Scientist: The binder, a small designed protein, covers a face of a methyltransferase made mostly of one helix and one strand. That face is rich in tyrosines and greasy side chains, with a few charged residues around them. Here are the two sequences.
Target, methyltransferase: MNEQEITNYVLSLIPKEEKDRVFKQEYCAIGTDFIGFMETYYYLSKIIPKEYTVYDFGCAYNPQCYLFQDHAKFIAVNPEEIDGKEVFKAPNCDFYRMTTKQFLEDIYEKKEKEFAICNYVPNWYKERSIDLVKLNFQNCYTFYPS
Starting binder: MRKFSDMSPEEVKELGKKNGYELVAEKKDGTIRLRHKSSKKEVLVSPKLFSIEAPGNKKNGRRILRILVDFLESSS

Folding the sequences together gives this model.
């Protein structure tokens, strides 16, 4: 699929009443790069087997959860509130308002079929979430600006 | 589609070569380090560890993921 087809598909998964929030939430780096942000999660949703529990560290307000609604579970983690905006949650999605470190210490239990995503999160620099994800998960996708 | 974890190191290296990457290193754990010739950005791809690392920029990550998905879909 090309970028426009992926974008249209992703938007079709978001419930109609939630779709306007995606377009109105311009400061989440979606303005000029929403396609690129969601395209990464689209490809990950294809690579990660549906029976896996998927963890997304640094999920922001989490519109990507709808790409994983057919997966066994989607666990989204983000410590910061973004301007009081509500977090998107698909039916199979649990959201945790905590840091990556807090989640790994207090909530996380290792599973055989799991995959962790740590995809470009501007506010994670002080706890180094990528390092924590790589330490605790063999199965992971990590991206960071260099 | 075929599972990413079923790819061999040889398949990862050949796929990279076909898509404008050069091999930088192969680690003992099966991790393949590739460098995209034109952008000079590197990726780490490890089917055995079921991991992908794409430092640098958003295009680098999207490119390797797209290439992997296209290959895995065409292989089944």
């Amino acid at each position: 699929m090309n970028e426009q087809e992926i974008t249209n598909y992703v938007l079709s998964l978001i419930p109609k009443e939630e779709k306007d929030r995606v377009f109105k939430q311009e400061y989440c780096a979606i303005g000029t790069d929403f396609i690129g942000f969601m395209e990464t999660y689209y490809y990950l949703s294809k690579i990660i087997p549906k029976e896996y529990t998927v963890y997304d560290f640094g999920c922001a307000y989490n519109p990507q959860c709808y790409l994983f609604q057919d997966h066994a579970k989607f666990i989204a983690v983000n410590p910061e509130e973004i301007d009081g905006k509500e977090v998107f949650k698909a039916p199979n999605c649990d959201f945790y308002r905590m840091t990556t470190k807090q989640f790994l210490e207090d909530i996380y239990e290792k599973k055989e079929k799991e995959f962790a995503i740590c995809n470009y999160v501007p506010n994670w620099y002080k706890e180094r979430s990528i390092d924590l994800v790589k330490l605790n998960f063999q199965n992971c996708y990590t991206f960071y600006p260099s | 589609m075929r599972k990413f974890s079923d790819m061999s190191p040889e398949e990862v290296k050949e796929l990279g070569k076909k898509n404008g990457y050069e091999l930088v290193a192969e680690k003992k754990d099966g991790t393949i380090r590739l460098r995209h010739k034109s952008s000079k950005k590197e990726v780490l791809v490890s089917p055995k560890l079921f991991s992908i690392e794409a430092p640098g920029n958003k295009k680098n990550g999207r490119r390797i993921l797209r290439i992997l998905v296209d290959f895995l879909e065409s292989s089944s």
What holds the starting design there?

Colleague: Two parts of the binder do most of the work. Its strand 4, around F50 to P55, pairs backbone to backbone with target residues C140 to Y144. Its helix 2 lies against the target helix: L65, R66 and V69 meet target residues such as Y43, L44 and I47, while R62 and E73 form salt bridges with target E39 and K46. The structures and the binding effects here are all computed, not measured, and they may be mistaken.

Scientist: Then take the starting design as the reference. In helix 2, what does the mutation L65->Y do?

Colleague: The predicted effect is strongly negative, so the reference stays. L65 sits among target T40, Y43, L44 and Y141, a mostly greasy pocket. With Y65 the model finds no placement it trusts. A likely reason is that the larger, partly polar ring doesn't fit where leucine did.

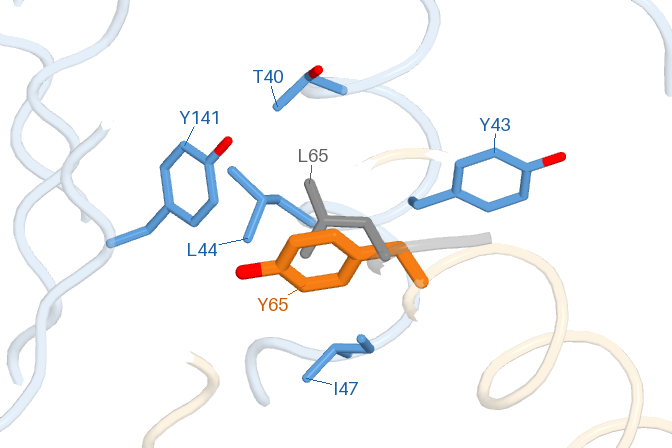
Close-up of L65->Y in the binder, with the old side chain in gray, the new one in orange and target residues T40, Y43, L44, I47 and Y141 in blue. Here and below, any dashes link polar atoms that lie close in one sampled model; the discussion ignores those that don't recur across predictions.

Scientist: What about N57->Y, in the loop just after strand 4?

Colleague: Again the predicted effect is strongly negative, and the reference is unchanged. N57 only grazes target F143, so little contact is at stake. Y57 leaves the model without a dependable pose, perhaps because the side chain is too bulky for this spot.

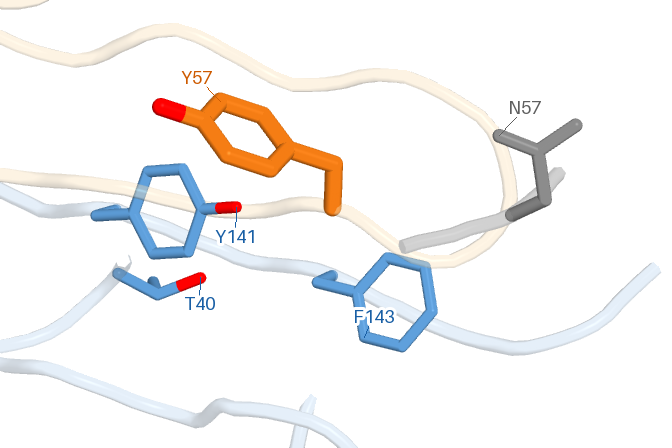
Close-up of N57->Y in the binder, the variant laid onto the earlier design's pose, with target residues T40, Y141 and F143.

Scientist: Back at position 65, how does the smaller L65->A fare?

Colleague: Badly: the predicted effect is strongly negative, and this candidate is dropped. Alanine stays greasy but is much shorter than leucine, so it probably fills too little of the space beside target T40, Y43, L44 and Y141. No reliable pose comes out, so its own contacts can't be read.

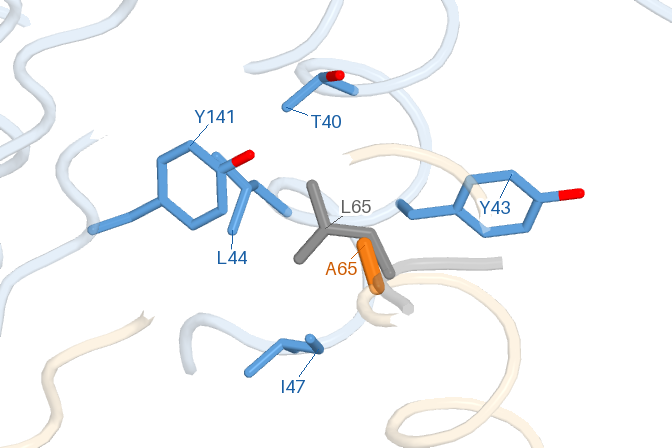
Close-up of L65->A in the binder, with target residues T40, Y43, L44, I47 and Y141.

Scientist: One turn further along helix 2, does V69->I change anything?

Colleague: The predicted effect is negative, though less severe, and the reference holds. Both V69 and I69 rest on target Y43, K46 and I47. The contact list is the same, so it doesn't explain the drop; the extra carbon may crowd a site that valine already fills.

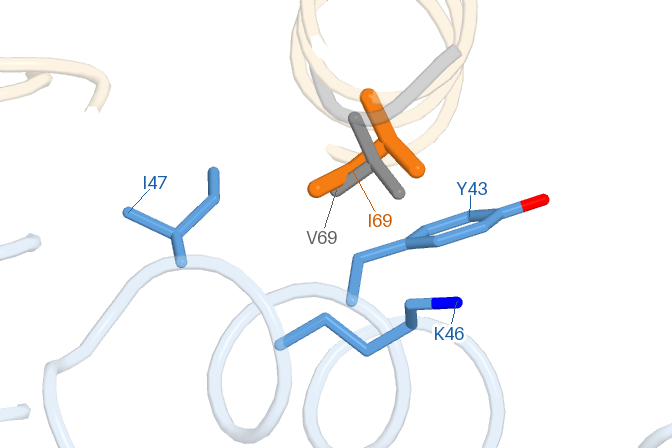
Close-up of V69->I in the binder, with target residues Y43, K46 and I47.

Scientist: And R66->Y, also in helix 2?

Colleague: That mutation has a strongly negative predicted effect, so it isn't kept. R66 lies against target Y43. Tyrosine could in principle meet another tyrosine, yet the model loses confidence in the whole pose. The swap removes a positive charge and adds a ring, and nothing here separates the two.

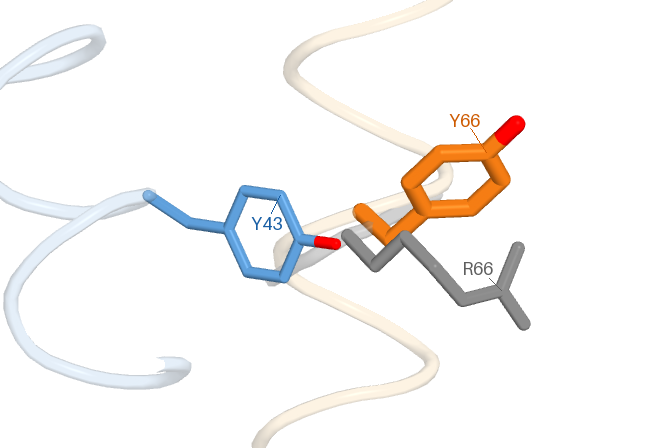
Close-up of R66->Y in the binder, with target residue Y43.

Scientist: Moving to strand 4, what does F50->L do?

Colleague: The predicted effect is positive, and this candidate becomes the reference. F50 touches target I47, P49, Y52, F115 and N139. L50 keeps only Y52, F115 and N139, along with the backbone hydrogen bond to C140, and the salt bridge from binder R62 to target E39 disappears. Fewer contacts don't explain a gain; perhaps the smaller greasy side chain simply sits more easily here.

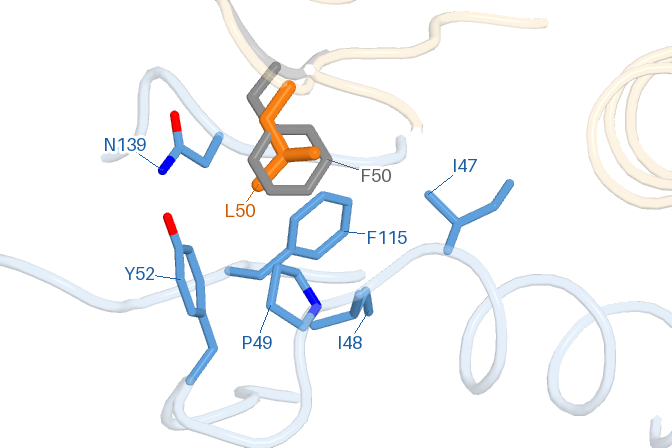
Close-up of F50->L in the binder, with target residues I47, I48, P49, Y52, F115 and N139.

Scientist: With L50 in place, how about G61->E in helix 2?

Colleague: The predicted effect is strongly negative, and the reference stays. G61 hardly meets target Y141, whereas E61 hydrogen-bonds to Y141 and also touches F143. Elsewhere, though, L50 and I52 both lose their backbone hydrogen bonds to target C140. A larger, charged side chain probably disturbs the strand pairing, and the new contacts don't make up for it.

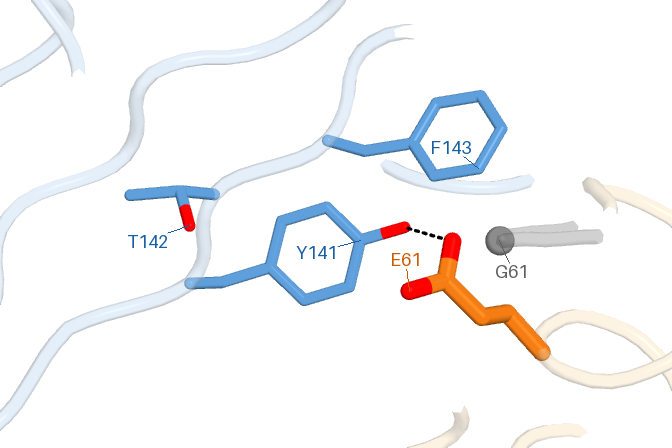
Close-up of G61->E in the binder, with target residues Y141, T142 and F143.

Scientist: What if the strand itself changes, with I52->S?

Colleague: The predicted effect is strongly negative, so the mutation is not carried forward. I52 hydrogen-bonds through its backbone to target C140 and T142, and its side chain covers Y141. Serine is small and polar, so it likely gives up that greasy cover. The model no longer settles on a believable pose.

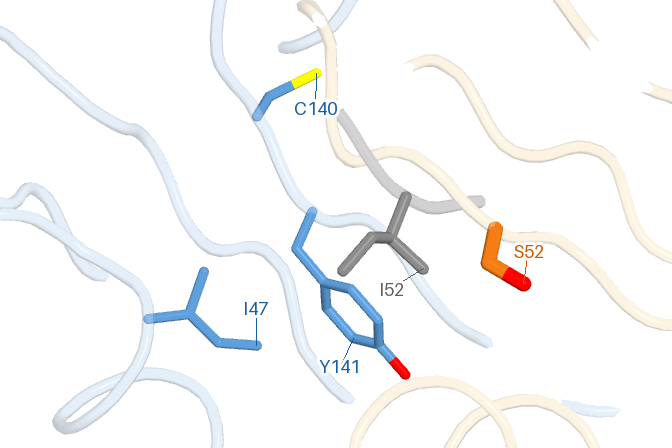
Close-up of I52->S in the binder, with target residues I47, C140 and Y141.

Scientist: Next door, does E53->D keep the charge working?

Colleague: It keeps the charge, but the predicted effect is negative and the reference remains. D53 still forms the salt bridge with target K134 and adds a hydrogen bond to T142. R62 also regains its bridge to E39. Against that, binder P55 loses its contact with target Y144. The shorter acid may shift the strand slightly, though this is only an inference.

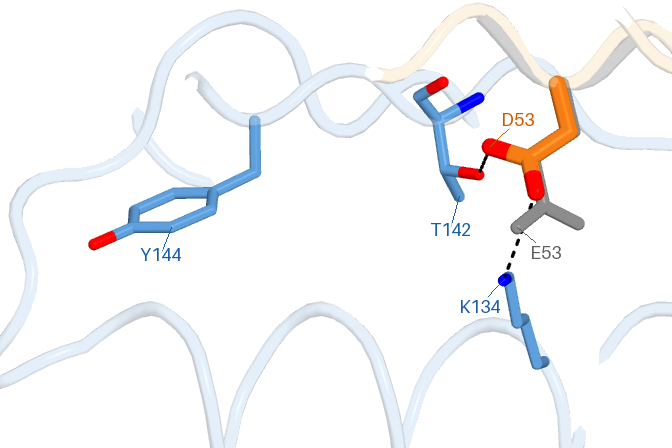
Close-up of E53->D in the binder, with target residues K134, T142 and Y144.

Scientist: Position 57 again, this time with N57->D?

Colleague: Here the predicted effect is positive, and the candidate becomes the new reference. D57 grazes target F143 just as N57 does. The one listed gain is elsewhere, a salt bridge from binder R62 to target E3. How a change at 57 would bring that about isn't clear from the contacts. Aspartate is at least close to asparagine in size, unlike tyrosine.

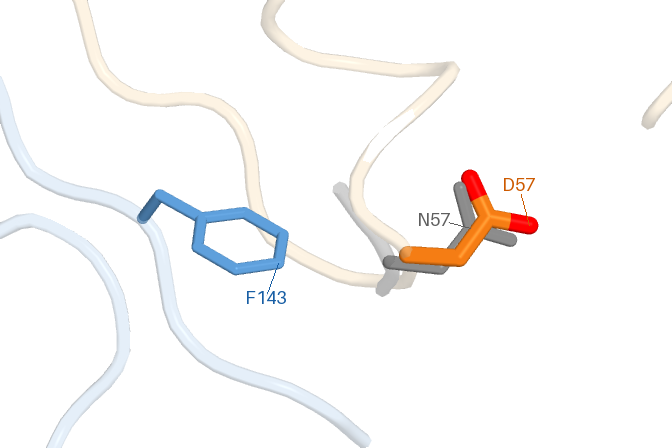
Close-up of N57->D in the binder, with target residue F143.

Scientist: Would a gentler change at 61, G61->A, be tolerated?

Colleague: No, the predicted effect is strongly negative, and the reference doesn't move. A61 touches target Y141 and F143 only lightly. Meanwhile S51 loses its hydrogen bond to the backbone of C140, A54 loses its backbone bond with T142, and P55 comes away from Y144. Even one added methyl group seems to be too much beside this strand.

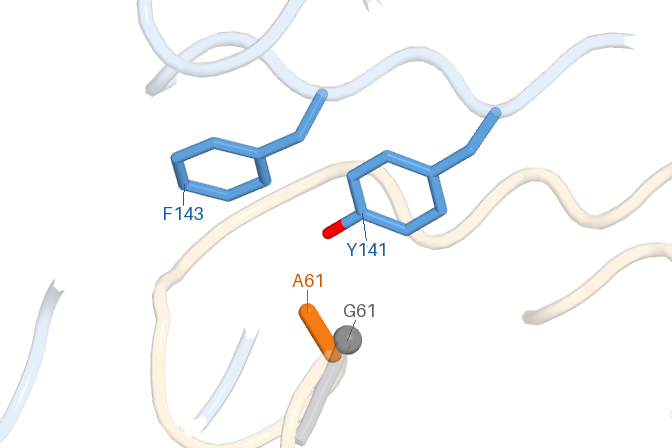
Close-up of G61->A in the binder, with target residues Y141 and F143.

Scientist: And N60->D, one residue earlier?

Colleague: The predicted effect is negative, and the reference is kept. Neither N60 nor D60 has a steady contact with the target, so the contacts offer no explanation.

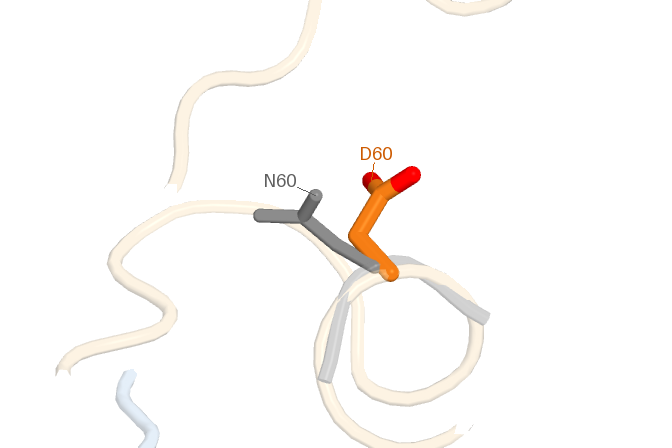
Close-up of N60->D in the binder, where no target residue is close enough to be drawn.

Scientist: At the end of strand 4, what does P55->F do?

Colleague: The predicted effect is positive, and this candidate takes over as the reference. P55 and F55 both rest on target Y144, but phenylalanine offers an aromatic ring to an aromatic partner. Around it, E53 gains a hydrogen bond and packing with Y144, and A54 gains a backbone hydrogen bond there. The fuller hold on Y144 is a plausible reason.

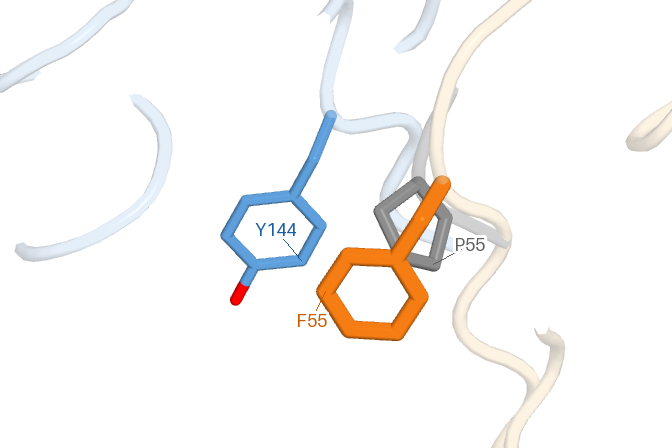
Close-up of P55->F in the binder, with target residue Y144.

Scientist: Does R62->K, which keeps the positive charge, matter?

Colleague: The predicted effect is neutral, so the reference stays as it is. R62 pairs with target E39 and touches G36; K62 pairs with E3 instead and still touches E39. E53 loses its contacts with Y144. Either basic residue can find an acidic partner here, which fits the even result.

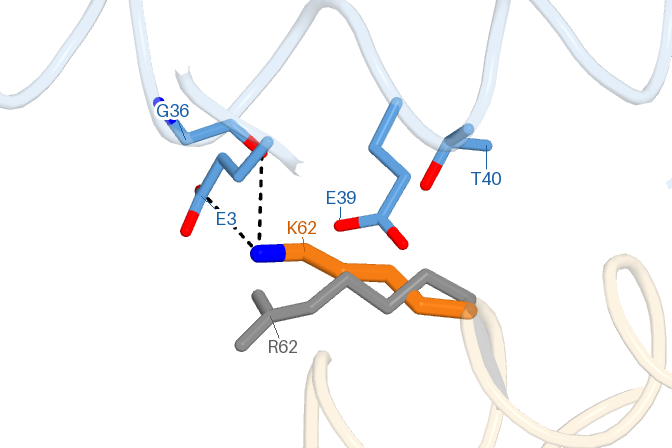
Close-up of R62->K in the binder, with target residues E3, G36, E39 and T40.

Scientist: What about K58->S, where helix 2 begins?

Colleague: Little changes: the predicted effect is neutral, and the mutation isn't adopted. K58 leans on target F143, while S58 moves to Y120, with a hydrogen bond and some packing. One modest contact seems to replace another.

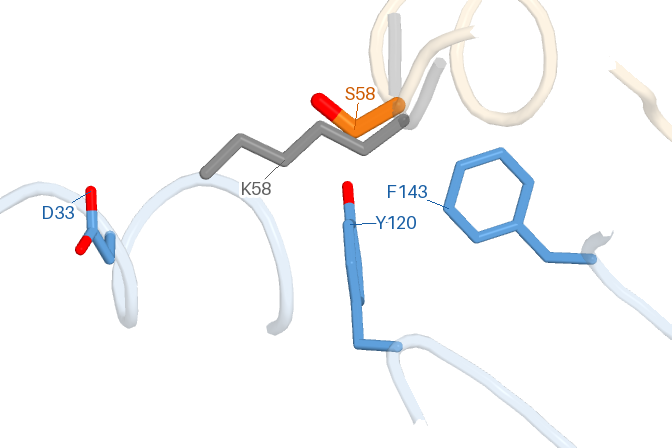
Close-up of K58->S in the binder, with target residues D33, Y120 and F143.

Scientist: And L49->E, in the loop before strand 4?

Colleague: The predicted effect is neutral here too, and the reference stands. Both L49 and E49 only brush target Q138 and N139, so a switch from greasy to charged has little to act on.

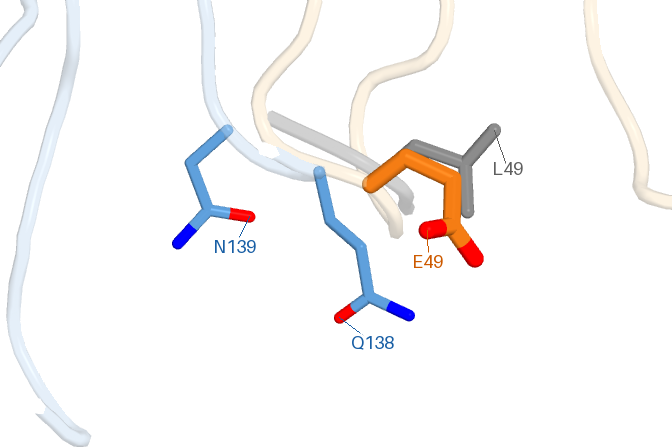
Close-up of L49->E in the binder, with target residues Q138 and N139.

Scientist: How does G56->V behave, just after F55?

Colleague: The predicted effect is strongly negative, and the reference is unchanged. G56 bonds through its backbone to target Y144 and S146. V56 keeps the Y144 link but loses S146, and E53 loses its hydrogen bond to Y144. The bulkier side chain probably interferes with that backbone contact.

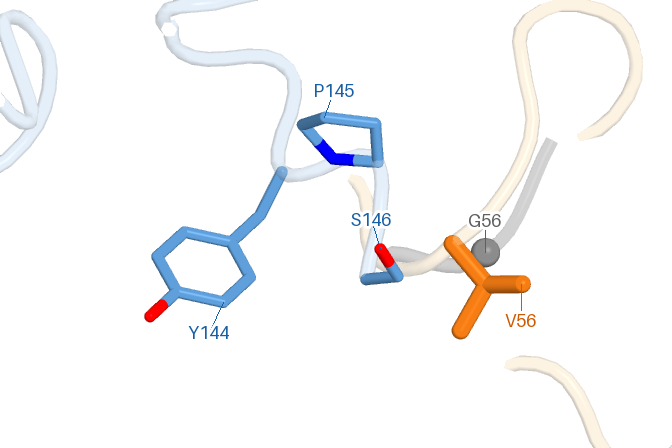
Close-up of G56->V in the binder, with target residues Y144, P145 and S146.

Scientist: So which design comes out on top?

Colleague: The reference carrying F50->L, N57->D and P55->F, whose predicted binding is far better than that of the starting design.
Best design: MRKFSDMSPEEVKELGKKNGYELVAEKKDGTIRLRHKSSKKEVLVSPKLLSIEAFGDKKNGRRILRILVDFLESSS

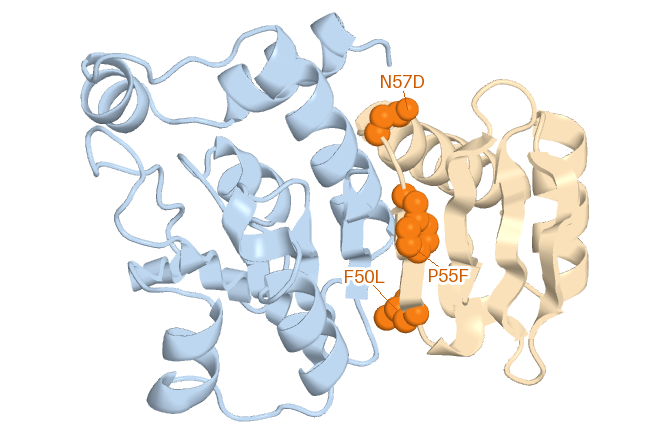
The whole final complex, with the target in pale blue, the binder in pale orange and the side chains that differ from the start as orange spheres.

Scientist: What does this target want from a binder, then?

Colleague: The predictions favor a strand that pairs with target C140 to Y144 and a helix that lies on the target helix. In the strand, they favor leucine over phenylalanine at 50, greasy isoleucine over serine at 52, glutamate over the shorter aspartate at 53, and an aromatic at 55 to meet Y144. G56 and G61 are best left as glycine, since every larger side chain tried there does badly.

In the helix, leucine suits 65, where both a smaller and a larger residue fail, and valine beats isoleucine at 69. R66 is better kept than turned into tyrosine. Position 62 needs a positive charge near E3 and E39, and arginine and lysine serve about equally well.

Position 57 accepts a small acid but not a bulky ring, for reasons the contacts leave open. Positions 49 and 58 tolerate change. The contacts of M1, F4 and E73 with the target are untested, so their value remains a guess. Above all, avoid bulk beside the paired strand and polar side chains in the greasy centre.